Editing a minibinder against an actinomycete glutaredoxin

The target is a glutaredoxin family protein from Actinomycetes.

Target sequence: MTTVTLIGKPGCHLCEDARAVVDAVLAEFPGVGMLERSILDDPALHERYWDEIPVVMIDDAVHTIYRVDADRLRAALAAAQA

Starting binder, an 82-residue minibinder: DNDEEEDEEILRIIRYRINRFGTPEQREELLRLLDEGASIEELVWYFPFVMYDAYENGVISDEQMEEFLRVRAMIRAILAAR

The two are predicted to dock like this:
């Protein structure tokens, strides 16, 4: 099962923007899972990603940082499902 | 103290580059973050976001992006040493 993970933190406007794009794209891919993580809840995530949030991962690979492009995410998920 | 002097120098670097390469909205957002008393961590997060955005929009060259990455690494090392 392909899973998209959004790594961010509370109060992050770009993280909210990224979530909106991810939610919209994932509506087109009902078999793709969604996880949300906060750098405030996990010291390892904080150490790795604090200045790159929002981070969007597809499975174990970083797809993008800061901004999510719906077309690029859509293409990446289609490829992962092939 | 020494952290406060380092923060002032970090902020000088960030302000210079965001004022030079950021959009008008990004420059206004920096002022808002400063006025709200944003942490050094939040301000340092905002800096690479602006520079990545500038690079993707063709505002800065590959050479300027590489210079920024060195500055980012220096700032991260300063903060990690605390």
């Amino acid at each position: 099962m392909t899973t998209v993970t959004l790594i961010g933190k509370p109060g992050c406007h770009l993280c909210e923007d990224a979530r909106a794009v991810v939610d919209a794209v994932l509506a087109e891919f009902p078999g793709v899972g969604m996880l949300e993580r906060s750098i405030l809840d996990d010291p390892a995530l904080h150490e790795r990603y604090w200045d790159e949030i929002p981070v969007v991962m597809i499975d174990d690979a970083v797809h993008t940082i800061y901004r999510v492009d719906a077309d690029r995410l859509r293409a990446a998920l289609a490829a992962a499902q092939a | 103290d020494n952290d406060e002097e380092e923060d002032e120098e970090i902020l000088r670097i960030i302000r210079y580059r965001i004022n030079r390469f950021g959009t008008p909205e990004q420059r206004e957002e920096l002022l808002r973050l400063l006025d709200e008393g944003a942490s050094i961590e939040e301000l340092v997060w905002y800096f690479p976001f602006v520079m990545y955005d500038a690079y993707e929009n063709g505002v800065i060259s590959d050479e300027q992006m590489e210079e920024f990455l060195r500055v980012r690494a220096m700032i991260r090392a300063i903060l990690a040493a605390r």

Every structure and outcome here is a computer model's prediction, and none is a laboratory measurement.

The predicted outcome of F49E with D53G is a large loss of binding, and the model cannot place the binder reliably. In the starting design's third helix, F49 rests against the target's L14, Y66 and R67, while D53 forms a salt bridge with that arginine. Glutamate puts a charge on a largely nonpolar patch, and glycine gives up the salt bridge and tends to loosen helices. Either could be responsible.

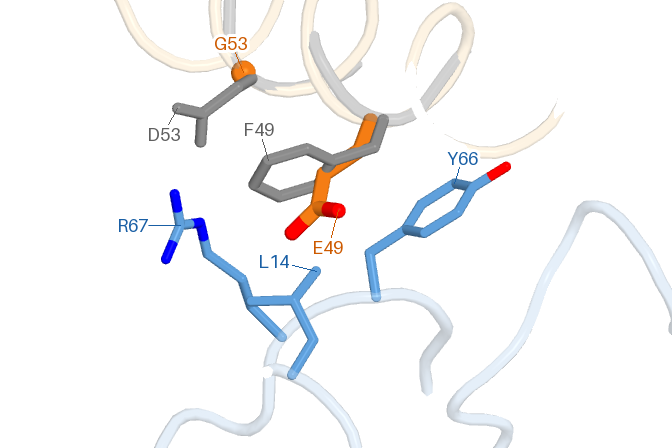
F49E and D53G, laid onto the earlier design's pose near the target's L14, Y66 and R67, with old side chains gray, new ones orange and target residues blue. Throughout, dashed lines are the polar contacts of just the one model drawn; the text follows the consensus of the predictions, so the two can differ.

What the E41Y variant does to predicted binding is reduce it sharply, leaving no dependable docked position. E41, early in the binder's third helix, hydrogen bonds to the target's H46 and lies against its W50. A bulky, uncharged tyrosine may be a poor partner for that histidine.

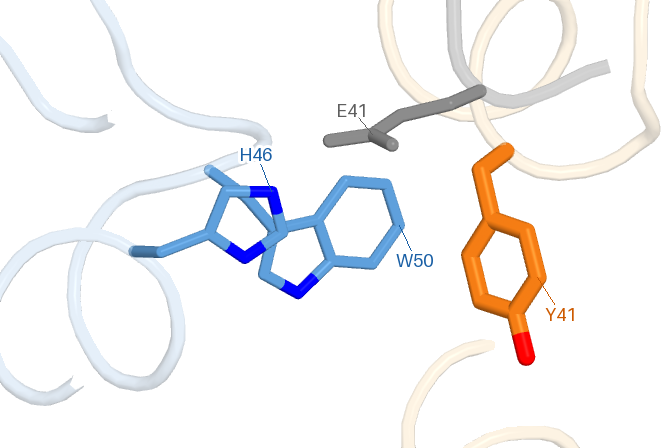
E41Y beside the target's H46 and W50.

Following Y52F and R76M, the modelled complex shows badly impaired binding and no settled arrangement. The binder's Y52 touches the target's I65 and Y66, and R76, in the fourth helix, makes a salt bridge with the target's D51. The edits remove a hydroxyl and a positive charge together, so their effects cannot be separated.

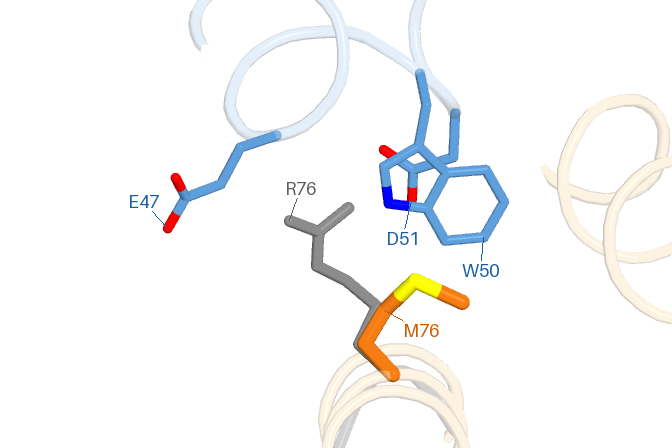
R76M, laid onto the earlier design's pose, with the target's E47, W50 and D51.

For Q26E, the computed verdict is strongly detrimental, and the binder's placement again becomes uncertain. Q26 sits in the binder's second helix and has no steady contact with the target, so the contacts do not explain this result.

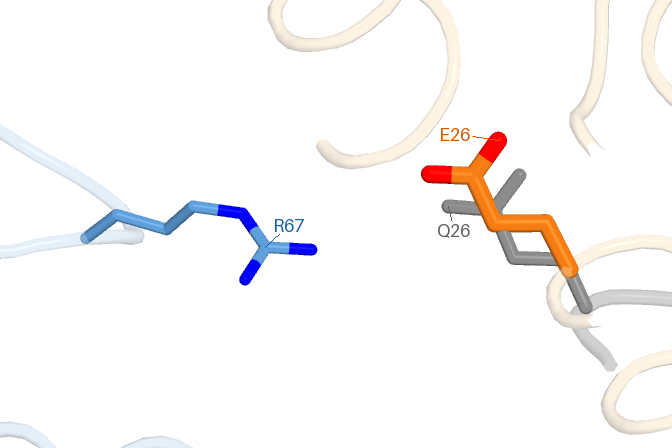
Q26E, shown with the target's R67.

Introduced into the binder, E41D gives a predicted affinity that is severely compromised, with no convincing complex. Aspartate keeps the charge but is one carbon shorter than glutamate. It may struggle to reach the target's H46 while also lying against W50.

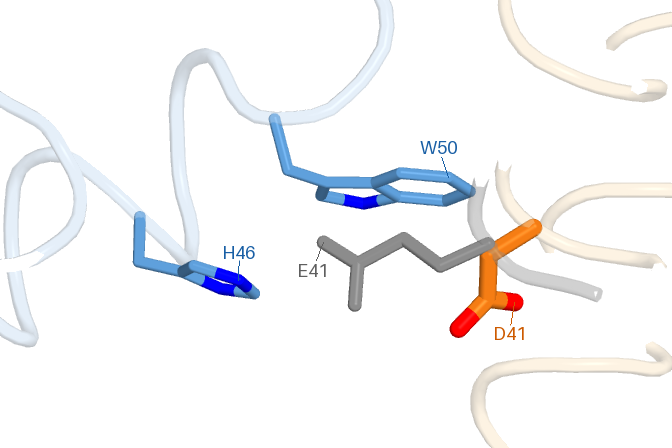
E41D beside the target's H46 and W50.

The outcome of R76I is a steep loss of predicted binding, and the model finds no reliable fit. Isoleucine is short, branched and uncharged, so it cannot reproduce arginine's salt bridge with the target's D51.

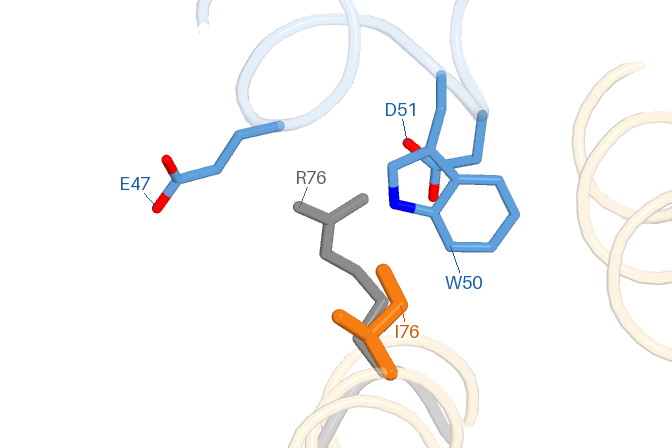
R76I, laid onto the earlier design's pose, with the target's E47, W50 and D51.

The R76H variant greatly reduces predicted binding and also leaves the docking unresolved. Histidine is polar, but shorter than arginine and mostly neutral. Taken with the methionine and isoleucine variants, this suggests that the target's D51 favors a long, positively charged partner. The starting binder remains the best design so far.

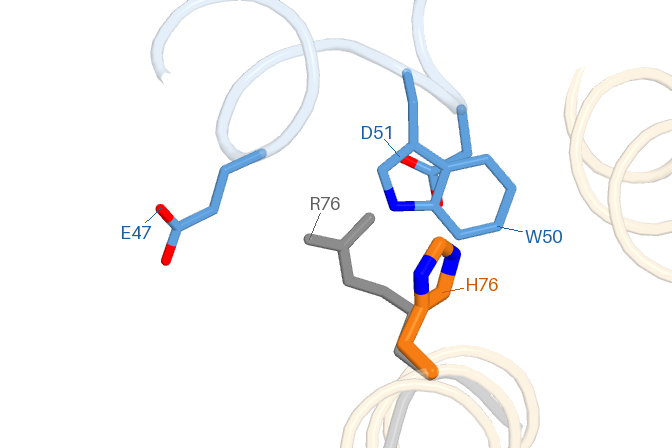
R76H, laid onto the earlier design's pose, with the target's E47, W50 and D51.

Following Y52H and M65F, the modelled complex shows greatly improved binding. The binder's H52 meets the target's I65 and Y66, just as the tyrosine did, and binder position 65, in the fourth helix, has no steady target contact before or after. The smaller ring might fit better, or the phenylalanine might firm up the binder's own fold, but the contacts do not settle which edit matters. Both are carried forward.

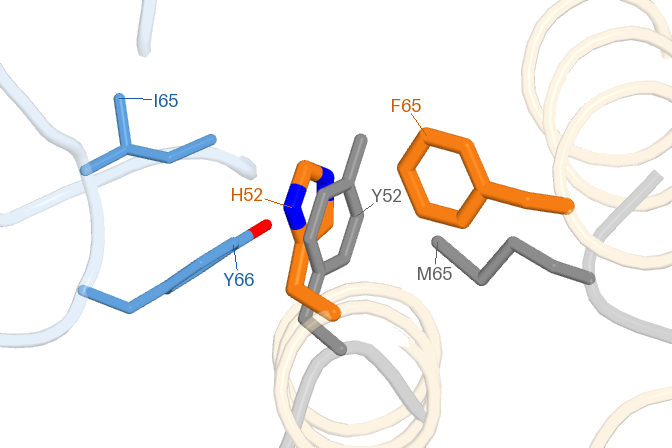
Y52H and M65F, with the target's I65 and Y66.

The computed verdict on P48V is strongly beneficial. In the binder's third helix, P48 touched the target's D51 and Y66. Valine keeps only the D51 contact, but the backbone of neighboring F49 gains a hydrogen bond to Y66. Proline lacks a backbone NH and often bends a helix, so replacing it plausibly lets this stretch sit better against the target. The best design so far now carries Y52H, M65F and P48V.

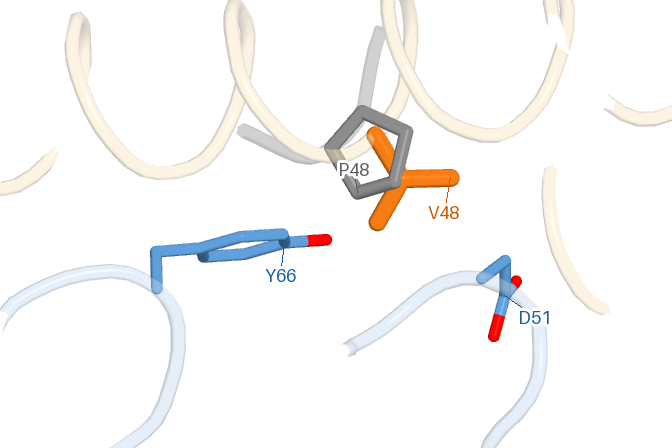
P48V beside the target's D51 and Y66.

Introduced into that design, W45H lowers the predicted affinity. W45, in the binder's third helix, spans the target's L14, D51 and Y66 and hydrogen bonds to the backbone of its I53. Histidine keeps that bond and touches D51 and I53, but no longer reaches L14 or Y66. The breadth of the tryptophan ring appears to matter beyond its hydrogen bond.

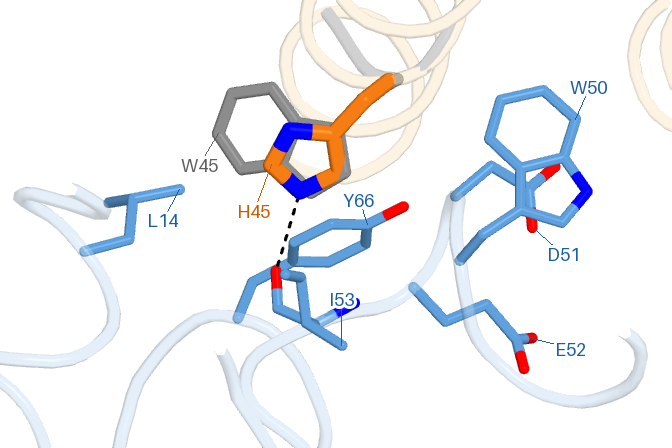
W45H among the target's L14, W50, D51, E52, I53 and Y66.

The predicted outcome of E41Y with W45H is a large loss of binding. H45 again misses the target's L14 and Y66, although the binder's V48 now touches Y66. Y41 stays against the target's W50 but loses the hydrogen bond to H46. The drop exceeds that of W45H alone, so the tyrosine seems to add a cost in this setting.

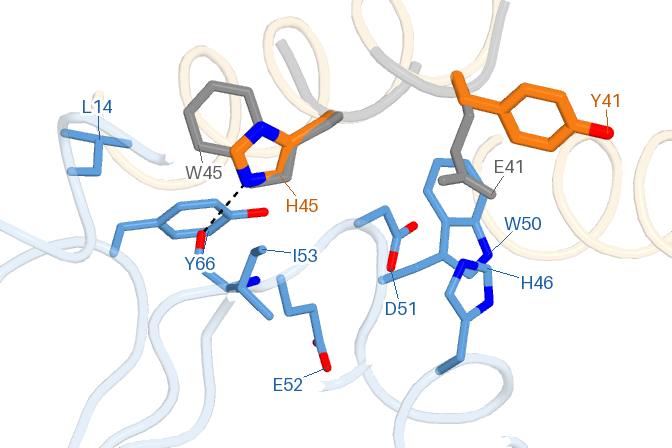
W45H and E41Y, with the target's L14, H46, W50, D51, E52, I53 and Y66.

What L79W does to predicted binding, relative to the best design so far, is reduce it. Near the end of the binder's fourth helix, leucine and tryptophan both lie against the target's W50. The larger ring finds no new partner and may be awkward to accommodate, though the contacts show no clear cause.

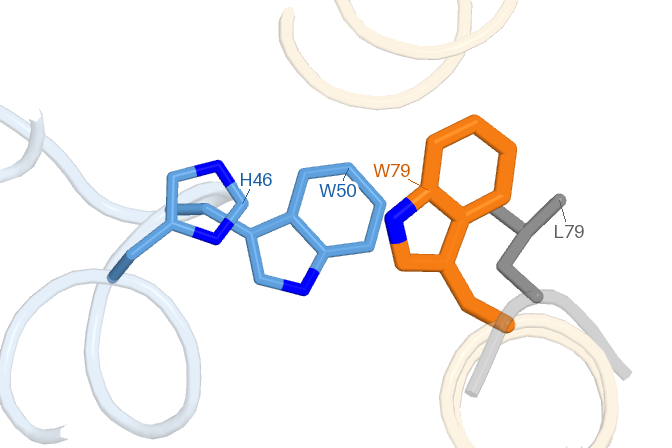
L79W near the target's H46 and W50.

Following F49Y and L79W, the modelled complex shows impaired binding. Y49 keeps its contacts with the target's L14 and Y66, including the backbone hydrogen bond, and now meets R67 through a hydrogen bond. W79 still touches the target's W50. The loss resembles that of L79W alone, so the added hydroxyl brings no evident rescue.

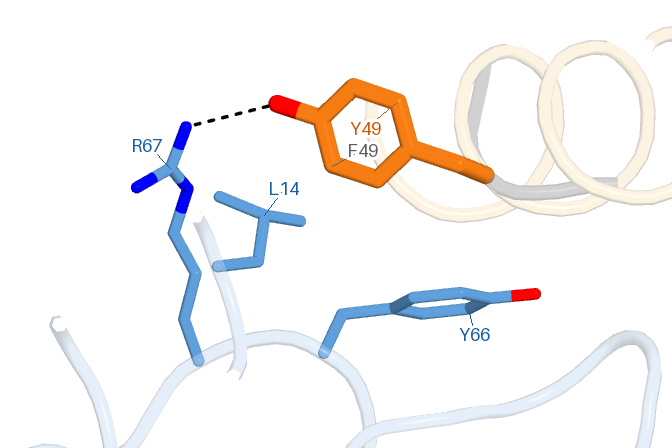
F49Y beside the target's L14, Y66 and R67.

For E41Y with V48A, the computed verdict is inconsequential, and neither edit is kept. Y41 touches the target's W50 without bonding to H46, A48 only grazes D51 and Y66, and the backbone bond from F49 to Y66 disappears. The contacts do not explain why these losses are tolerated. Evidently the cost of E41Y depends on the surrounding design, and neither hydrogen bond is indispensable.

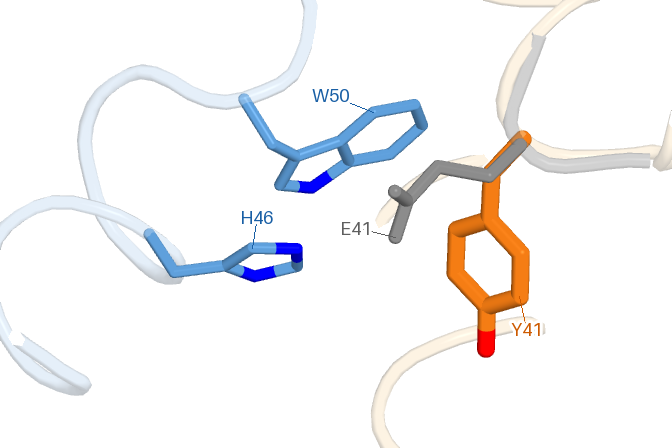
E41Y beside the target's H46 and W50.

Introduced together, F49Y and R72Y give a predicted affinity that is severely compromised. R72, in the binder's fourth helix, forms salt bridges with the target's D51 and E52, whereas tyrosine only touches and hydrogen bonds to D51. Y49 keeps its neighbors but loses the backbone bond to the target's Y66. W45 also shifts from Y66 toward C12 and I53, V48 leaves D51, and R76 loses a hydrogen bond to the backbone of the target's E47. The missing charge is a likely cause, though R72Y is not tested alone.

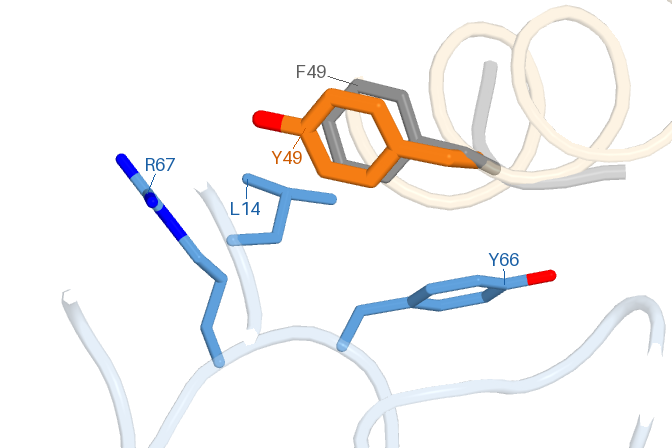
F49Y, shown with the target's L14, Y66 and R67.

The outcome of D7N with W45H is a loss of predicted binding. Position 7, in the binder's first helix, has no steady target contact as either residue. H45 once more holds the target's I53 backbone while giving up L14 and Y66. The result resembles W45H alone, suggesting that D7N contributes little.

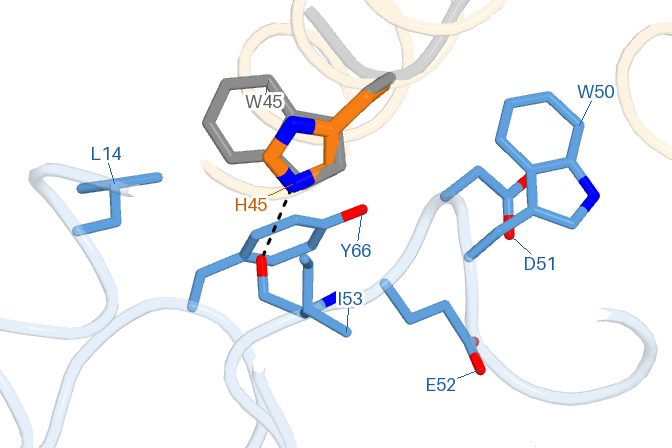
W45H among the target's L14, W50, D51, E52, I53 and Y66.

What the D53E variant does to predicted binding is essentially nothing. In the best design so far, the binder's D53 no longer has a steady target contact, and the longer glutamate restores the salt bridge to the target's R67. Exposed charge pairs often gain little because water competes for both partners, which may be the case here. The edit is not kept.

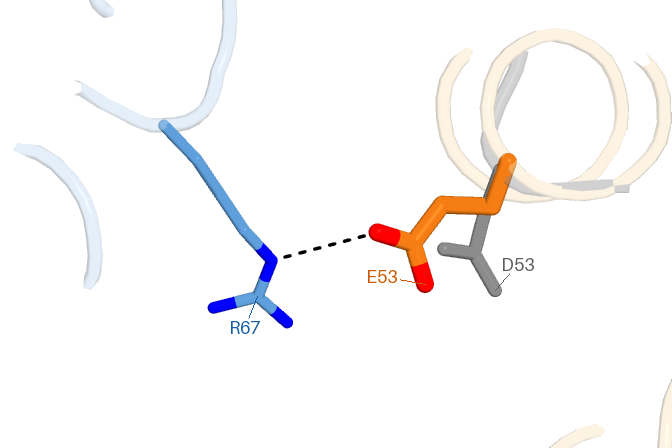
D53E beside the target's R67.

Following F49M and R72P, the modelled complex shows badly impaired binding. M49 still touches the target's L14 and Y66, but loses R67 and the backbone bond to Y66. P72 gives up the salt bridges to the target's D51 and E52, and proline may also distort the binder's fourth helix. As in the variant containing R72Y, W45 leaves Y66, V48 leaves D51 and R76 lets go of E47. This hints that R72 steadies the wider interface, although both variants also change position 49.

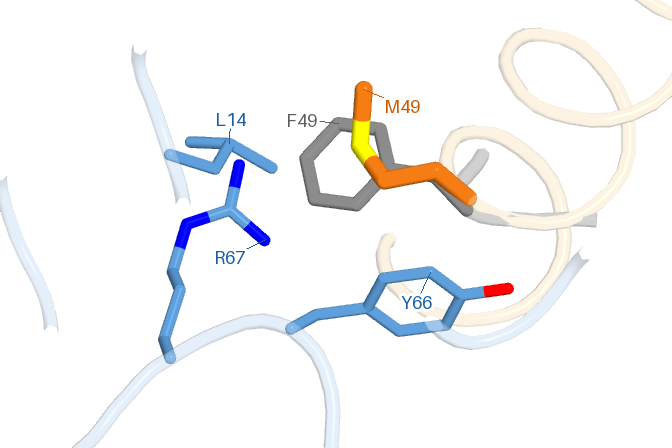
F49M beside the target's L14, Y66 and R67.

The computed verdict on E41R with W45D is strongly detrimental, with no trustworthy placement of the binder. Arginine reverses the charge facing the target's H46. Aspartate replaces the broad ring that covered the target's L14 and Y66, and brings a negative charge close to its D51. Either change could disrupt the fit.

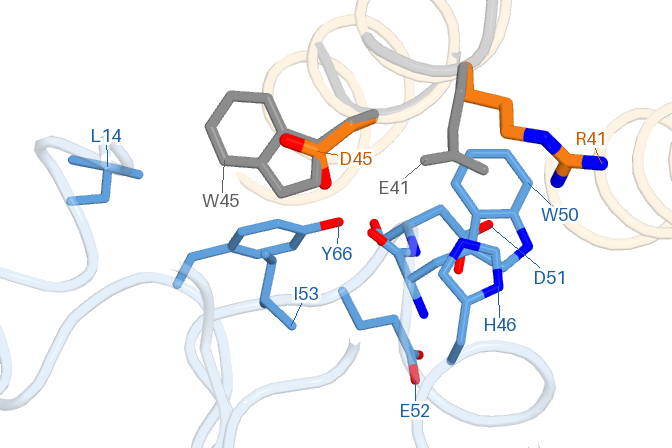
W45D and E41R, laid onto the earlier design's pose, with the target's L14, H46, W50, D51, E52, I53 and Y66.

The best design overall carries P48V, Y52H and M65F. Its predicted binding is far better than the starting binder's, and its interface is modelled with confidence.

Final sequence: DNDEEEDEEILRIIRYRINRFGTPEQREELLRLLDEGASIEELVWYFVFVMHDAYENGVISDEQFEEFLRVRAMIRAILAAR

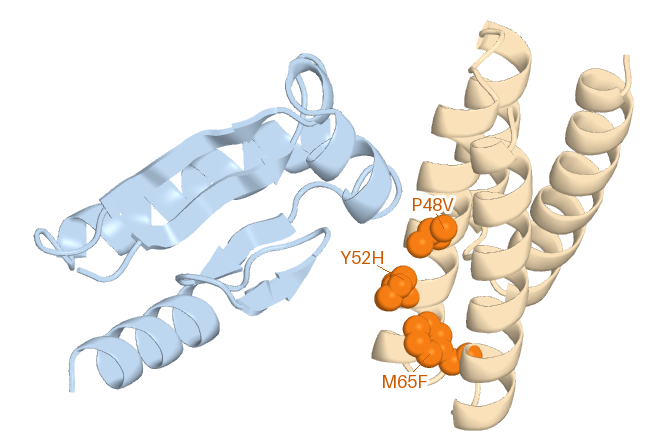
The whole final complex, with the target pale blue, the binder pale orange and side chains that differ from the start as orange spheres.

The predictions favor a binder whose third helix covers the target's L14 and Y66 with aromatic rings. Tryptophan at binder position 45 provides both breadth and a hydrogen bond to the target's I53 backbone. Phenylalanine suits position 49, though its replacements are only tested alongside other edits. Valine is preferred to proline at 48, and histidine at 52, against the target's I65 and Y66, is favored as a pair with phenylalanine at 65.

The target's acidic D51 and E52 appear to want long, positive side chains, supplied by the binder's R72 and R76. Its W50 is met by the binder's V44, which is never varied, by L79, and by E41, which also reaches H46. Glutamate is the most dependable choice at 41, although tyrosine is tolerated alongside V48A.

The predictions argue against shrinking W45, removing either arginine, shortening E41 or enlarging L79 to tryptophan. Extra polar contacts with the target's R67 bring no evident gain, and Q26E shows that even an edit with no steady target contact can carry a large predicted cost.